The target is a 4Fe-4S ferredoxin-type domain-containing protein from unclassified Psychromonas.

Target sequence: MRKKPDCKTAMLNIITLVKEYFPFEDSNINICGDTCVGCPKKSIELVETEIMHWESALACGETPTFKDISGFAKLCKNVRRGLVRNGLLS

Starting binder sequence: MKEEFEKIIQKAQRKIKKILLTKSSSSSLKELRKELYDVVFDTIAELAEILGEDASPEESEEMLNEMIDFLIDRAREAIREYKERLEKN

Here is the predicted structure of the unmutated complex.
């Protein structure tokens, strides 16, 4: 019954990596300093929402497409870039 | 094509090695992880985008998974090697 590595496994691995990298545990306003450009809290929430979406979909047996994987990776990259520009990730 | 994927993977490996070699023992582990995982995210997006353009057979899906797992493992191994370097110093 165990499946070979596929897009489902790839998405789960990416999610695990994202959870190690993003400051989801700091969900309060302390992430956003006085000089923030944009809204890093909203950006982090978007990533968190995507994670919850994919975890639920995968549990229901859905398999992400290549576009889903690419889109999620690009979202994480763009959000990370924004956090670095605001000094929230060093 | 497989040649294009190999070039992308080789580029990612070179970036990972450069990050590991240029990080001094005074750099934080958190900063190392950030730089390594950034390479992984960029590479994943590049690989998946190419596959999405050439809607190829199921073999391409397995190849992407293997490459993603390989990249993540390379980044985690680099982190382990850095930790060992810190313990020796």
């Amino acid at each position: 019954m165990r499946k070979k590595p596929d897009c489902k496994t790839a998405m789960l691995n990416i999610i695990t990596l994202v959870k190690e990298y993003f400051p989801f545990e700091d969900s309060n306003i302390n992430i956003c300093g006085d000089t923030c450009v944009g809204c890093p809290k909203k950006s982090i929430e978007l990533v968190e929402t995507e994670i919850m979406h994919w975890e639920s979909a995968l549990a229901c047996g859905e398999t992400p497409t290549f576009k889903d994987i690419s889109g999620f990776a690009k979202l994480c990259k763009n959000v990370r870039r924004g956090l670095v520009r605001n000094g929230l990730l060093s | 094509m497989k040649e294009e994927f190999e070039k992308i993977i080789q580029k990612a490996q070179r970036k990972i090695k450069k990050i590991l070699l240029t990080k001094s023992s005074s750099s934080s582990l958190k900063e190392l992880r950030k730089e390594l995982y950034d390479v992984v995210f960029d590479t994943i997006a590049e690989l998946a985008e190419i596959l999405g353009e050439d809607a190829s057979p199921e073999e391409s899906e397995e190849m992407l998974n293997e490459m993603i797992d390989f990249l993540i493992d390379r980044a985690r191994e680099a982190i382990r090697e850095y930790k060992e370097r810190l313990e020796k110093n």

All structures and outcomes below are computed, and none has been measured in an experiment.

## Design 1

Problem: What does D38W, in the binder's second helix, do?

Solution: It underperforms in silico. Binder Asp38 forms a salt bridge with target Arg80, which tryptophan cannot do. The new complex is too uncertain to interpret, and the starting binder remains the parent sequence.

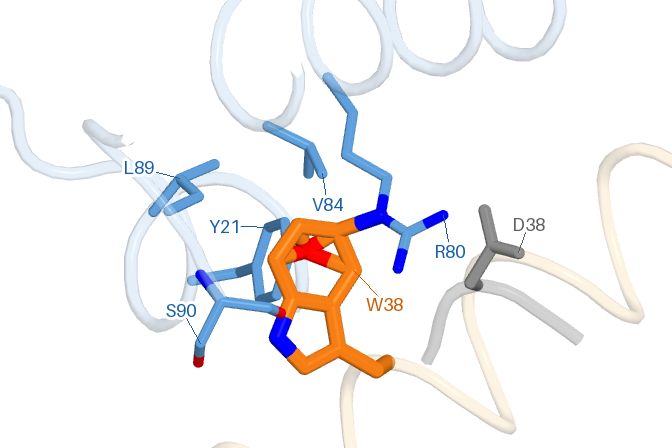
D38W near target Tyr21 and Arg80, with the old side chain gray, the new one orange and target residues blue. Dashes in these pictures mark polar contacts in a single prediction; the text counts only contacts that most of the models share.

## Design 2

Problem: How does D38S+I68F+R76E fare?

Solution: Predicted binding is weaker. The edits remove the binder's salt-bridge partners for target Arg80 and Glu20, and enlarge a side chain resting on target Ala10 and Ile14. No reliable pose emerges, and any of these could be responsible.

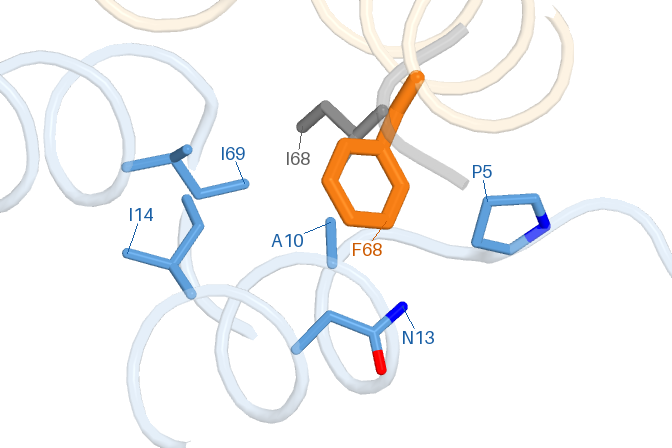
I68F beside target Ala10, Asn13 and Ile14.

## Design 3

Problem: What follows from K34N, in the second helix?

Solution: It is predicted to boost binding. Binder Lys34 touches target Tyr21, Leu89 and Ser90, but brings its positive charge close to target Arg80. Neutral Asn34 rests against that arginine instead, so relief of repulsion probably outweighs the lost contacts. This becomes the parent sequence.

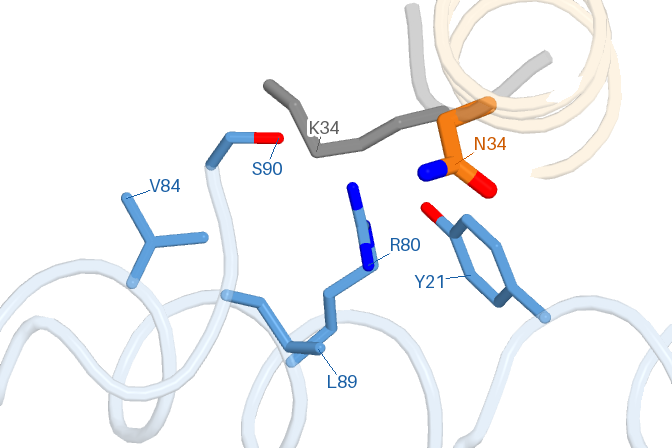
K34N near target Tyr21, Arg80 and Ser90.

## Design 4

Problem: Does I79D, in the third helix, matter?

Solution: The edit is predicted to be harmful. Neither side chain touches the target consistently, yet binder Asp69 loses its hydrogen bond to target Asn13. Aspartate, a poor helix former, may disturb the binder's own fold.

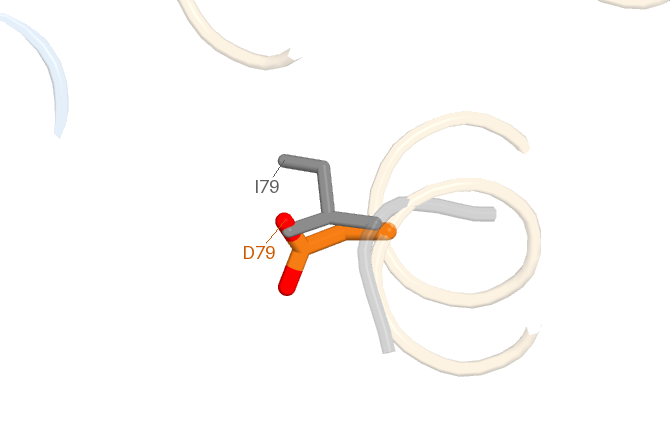
I79D, with no target residue near enough to show.

## Design 5

Problem: What is the effect of A45I+G52D+N65A?

Solution: The design outperforms the parent sequence in silico and replaces it. Two previously idle binder positions now reach the target: Ile45 meets Ala73 and Lys74, and Asp52 meets Phe66. Binder Ala65 sits against target Pro5 and Asp6, whereas asparagine touched Asp6, Cys7 and Ala10. Added hydrophobic packing may help, but the credit cannot be divided.

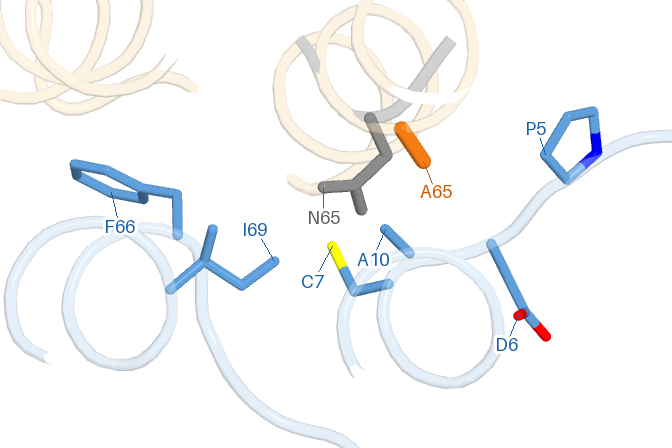
N65A near target Pro5, Asp6 and Cys7.

## Design 6

Problem: How do the aromatics of Y37W+L51F+E61W fare?

Solution: They are predicted to diminish binding. Binder Trp37 and Phe51 largely repeat the old contacts. Trp61 spreads over target Cys7, Pro64, Thr65, Phe66 and Ile69, but gives up glutamate's hydrogen bond to the Phe66 backbone. Touching more surface does not guarantee a better fit.

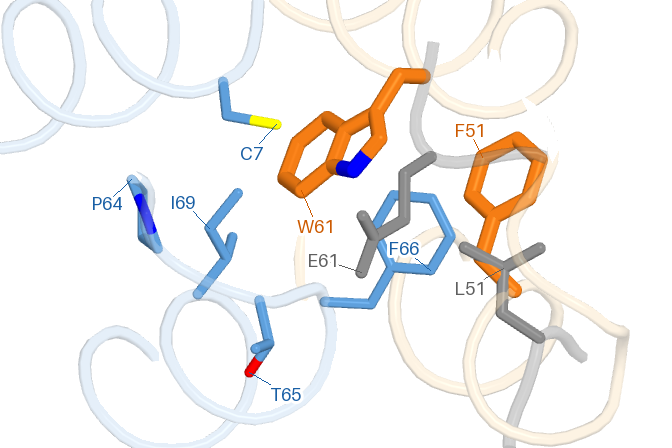
E61W and L51F near target Cys7, Phe66 and Ile69.

## Design 7

Problem: What does lengthening the amide with N34Q do?

Solution: It is predicted to be harmless, with no real gain, so Asn34 stays. Binder Gln34 still touches target Arg80, reaches Tyr21 and hydrogen-bonds to Ser90. Both amides are neutral, consistent with charge mattering more than length here.

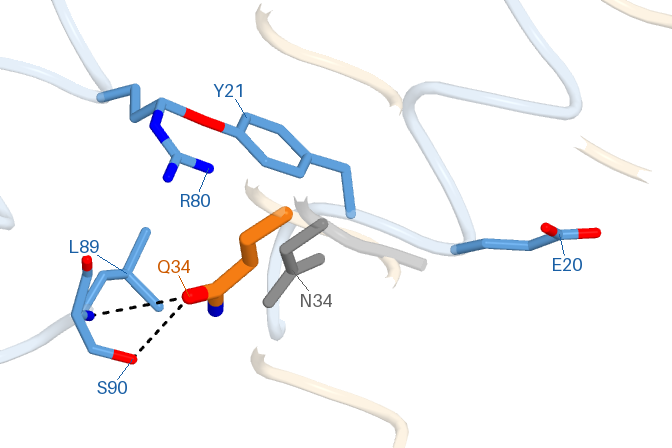
N34Q near target Tyr21, Arg80 and Ser90.

## Design 8

Problem: What happens with A65L+E66D+I72R, all in the third helix?

Solution: Predicted binding is much weaker. Binder Leu65 trades target Asp6 for Thr9 and Ala10, the shorter Asp66 lets go of target Pro5, and Arg72 keeps target Leu17 but loses Asn13. Bulk at 65 or charge beside Leu17 could be to blame.

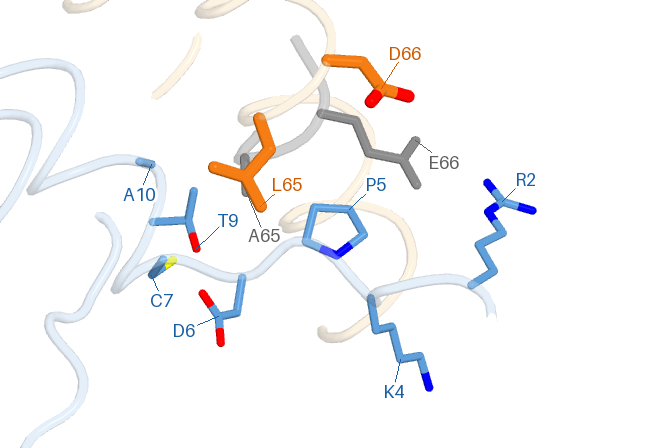
A65L and E66D near target Pro5, Thr9 and Ala10.

## Design 9

Problem: And A65R alone?

Solution: It underperforms in silico. Binder Arg65 gains a salt bridge with target Asp6 but leaves Pro5, and binder Glu61 loses its hydrogen bond to the backbone of target Phe66. A long side chain may shift this end of the helix.

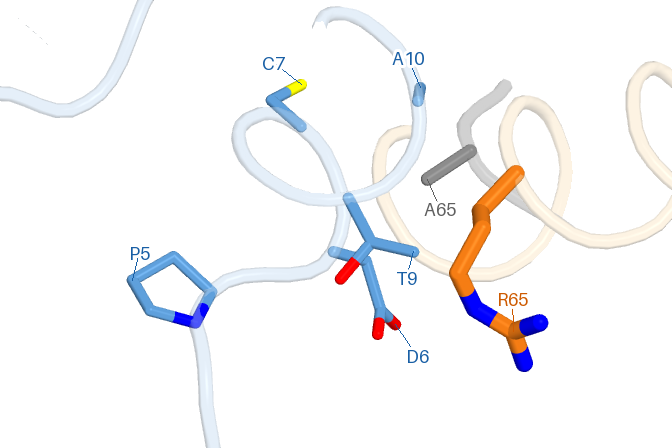
A65R near target Pro5, Asp6 and Thr9.

## Design 10

Problem: What does R33Y+F41E+E62M do?

Solution: The combination is predicted to be very harmful. Binder Phe41 lies among target Ile14, Val18, Tyr21, Ala73 and Lys77. Glu41 keeps only Lys77 of these, while pairing with Arg80. Binder Tyr33 trades target Glu20 for Tyr21, and position 62 remains peripheral. Charge in a hydrophobic patch is the likeliest cost, though it is not tested alone.

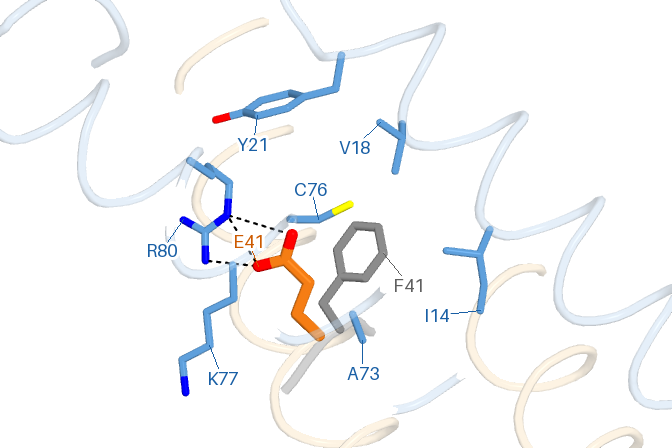
F41E near target Val18, Tyr21, Lys77 and Arg80.

## Design 11

Problem: How does N34H+F41Y+A65I compare?

Solution: It underperforms badly in silico. Binder His34 leaves target Arg80 for Tyr21, Leu89 and Ser90. Tyr41 brings a hydroxyl into the hydrophobic patch and loses target Ile14, Ala73 and Lys77, while Ile65 adds bulk beside target Cys7 and Ala10. Binder Asp38 also loses its salt bridge with target Lys77. No single cause can be picked out.

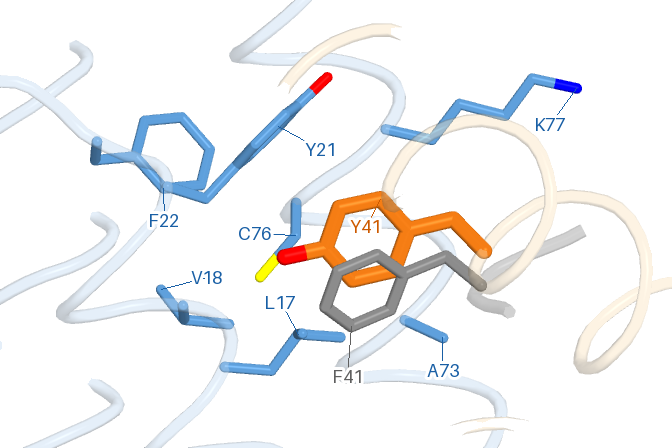
F41Y near target Leu17, Val18, Tyr21 and Cys76.

## Design 12

Problem: What comes of Y37K+D38Q+E61H?

Solution: Predicted binding is far weaker, with no trustworthy pose. In the parent sequence, Tyr37 lies on target Leu17 and Tyr21, Asp38 pairs with target Lys77 and Arg80, and Glu61 hydrogen-bonds to the target backbone. Removing acids and adding lysine plausibly suits this basic surface poorly.

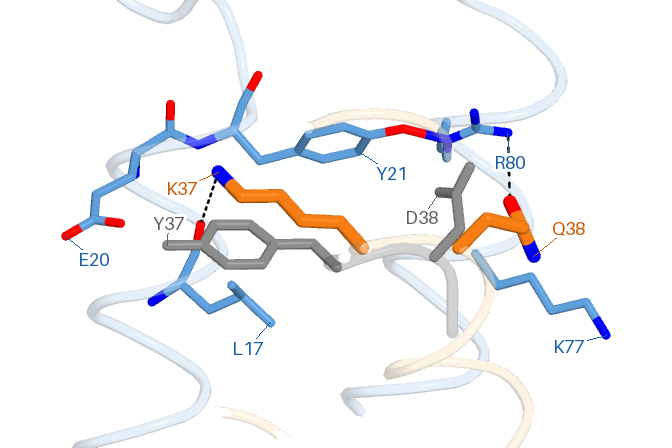
Y37K and D38Q near target Tyr21, Lys77 and Arg80.

## Design 13

Problem: Does E62Q, at the interface's edge, matter?

Solution: Predicted binding is essentially unchanged, and the edit is not kept. Binder Glu62 only grazes target Lys4 and Pro5, while Gln62 rests on Lys4 and hydrogen-bonds to the Pro5 backbone. Such peripheral contacts seem to count for little.

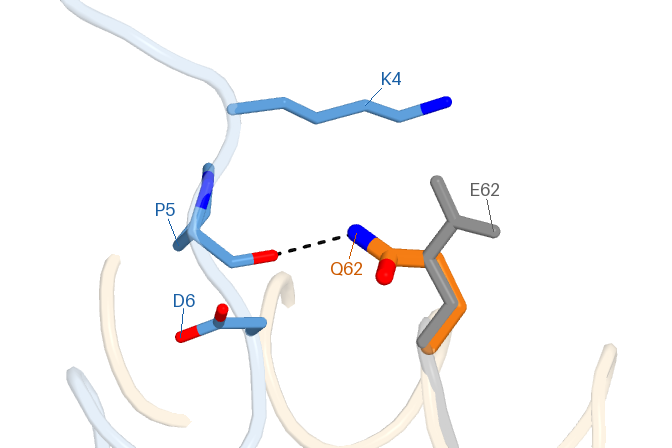
E62Q near target Lys4, Pro5 and Asp6.

## Design 14

Problem: What about Y37F+D38E+F41M, all in the second helix?

Solution: The set is predicted to be helpful and becomes the parent sequence. Binder Phe37 gives up tyrosine's hydrogen bond to target Glu20 and settles among Val18, Tyr21, Cys76 and Arg80. Met41 keeps only target Ala73 and Lys77, and the longer Glu38 forms its salt bridge with target Arg81. The edits may cooperate, with flexible methionine making room for the ring at 37.

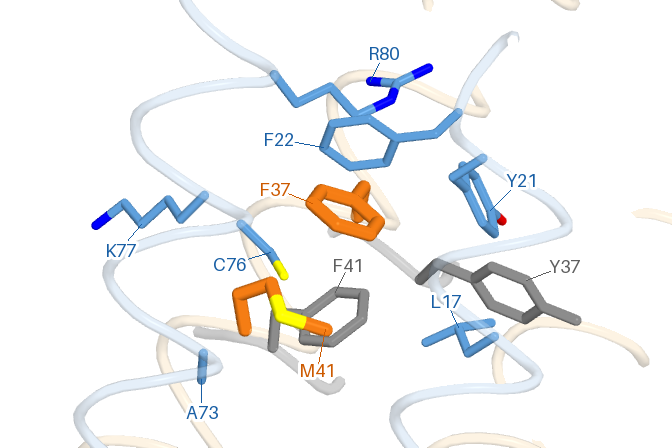
F41M and Y37F near target Tyr21, Ala73, Cys76 and Arg80.

## Design 15

Problem: How does F37E fare on its own?

Solution: It is predicted to diminish binding sharply. Binder Glu37 retains target Tyr21 but loses Val18, Cys76 and Arg80. Despite the basic residues nearby, this site appears to need hydrophobic packing that a carboxylate cannot supply.

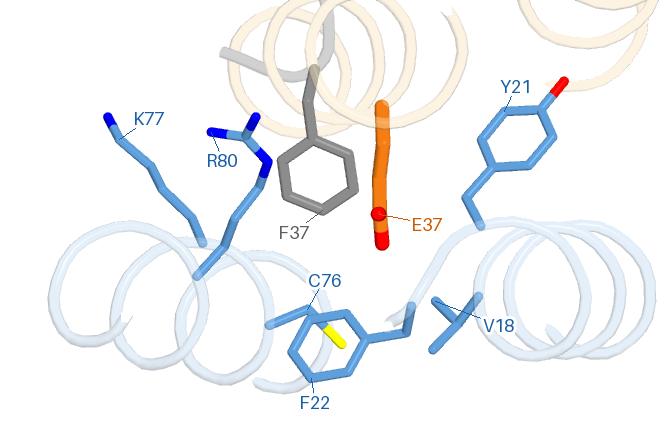
F37E near target Val18, Tyr21, Cys76 and Arg80.

## Design 16

Problem: What does K18Q+K30V+L64F, with an edit in each helix, do?

Solution: Predicted binding is stronger, and the edits are kept. Binder Leu64 touches target Phe66, whereas Phe64 also reaches Ala10 and Ile69. Position 30 still touches target Ser90, and 18 stays off the interface. The ring's fuller packing is a plausible reason, though removing lysines may also contribute.

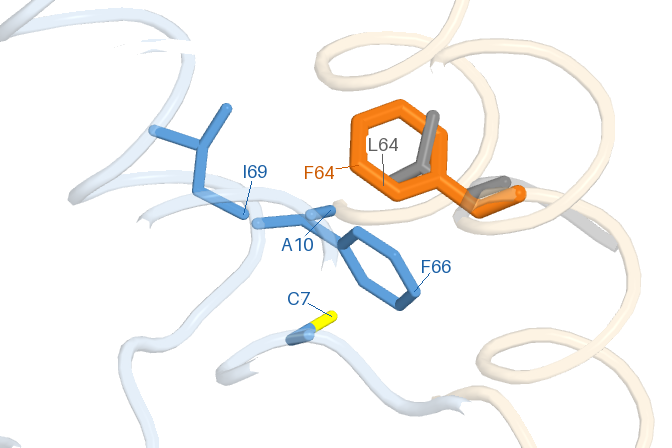
L64F near target Ala10, Phe66 and Ile69.

## What the predictions favor

Design 16 is the best overall and far outperforms the starting binder in silico. It carries K18Q+K30V+K34N+Y37F+D38E+F41M+A45I+G52D+L64F+N65A.

Final sequence: MKEEFEKIIQKAQRKIKQILLTKSSSSSLVELRNELFEVVMDTIIELAEILDEDASPEESEEMFAEMIDFLIDRAREAIREYKERLEKN

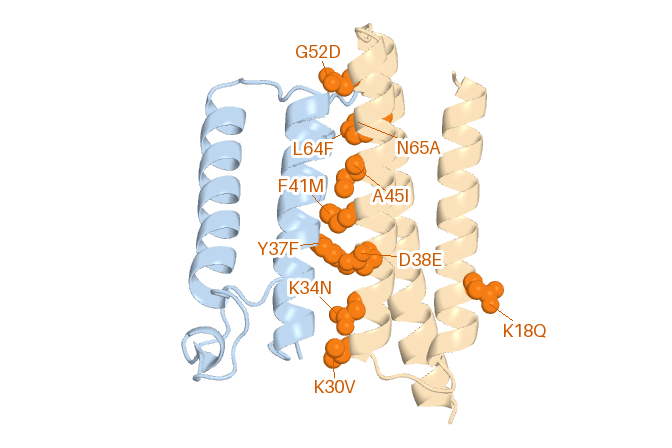
The final complex, with the target pale blue, the binder pale orange and side chains that differ from the start as orange spheres.

The predictions favor a hydrophobic face on the binder's second and third helices. Phe37 lies against target Val18, Tyr21 and Cys76, Met41 and Ile45 cover target Ala73, and Phe64 meets target Ala10, Phe66 and Ile69. Binder Val40, Ile44, Ile68 and Ile72 cover target Ile14 and Leu17. Most of the retained edits arrive in groups, so their individual worth is uncertain.

Around this face, the predictions favor acids at binder positions 38, 42 and 49, opposite target Arg81, Lys77 and Lys74. They also favor a neutral amide at 34 beside target Arg80, and a small residue at 65. Designs fare worse with charge at 37 or 41, lysine at 34, loss of the acid at 38, bulk at 65, or aspartate at 79, even when they gain a salt bridge.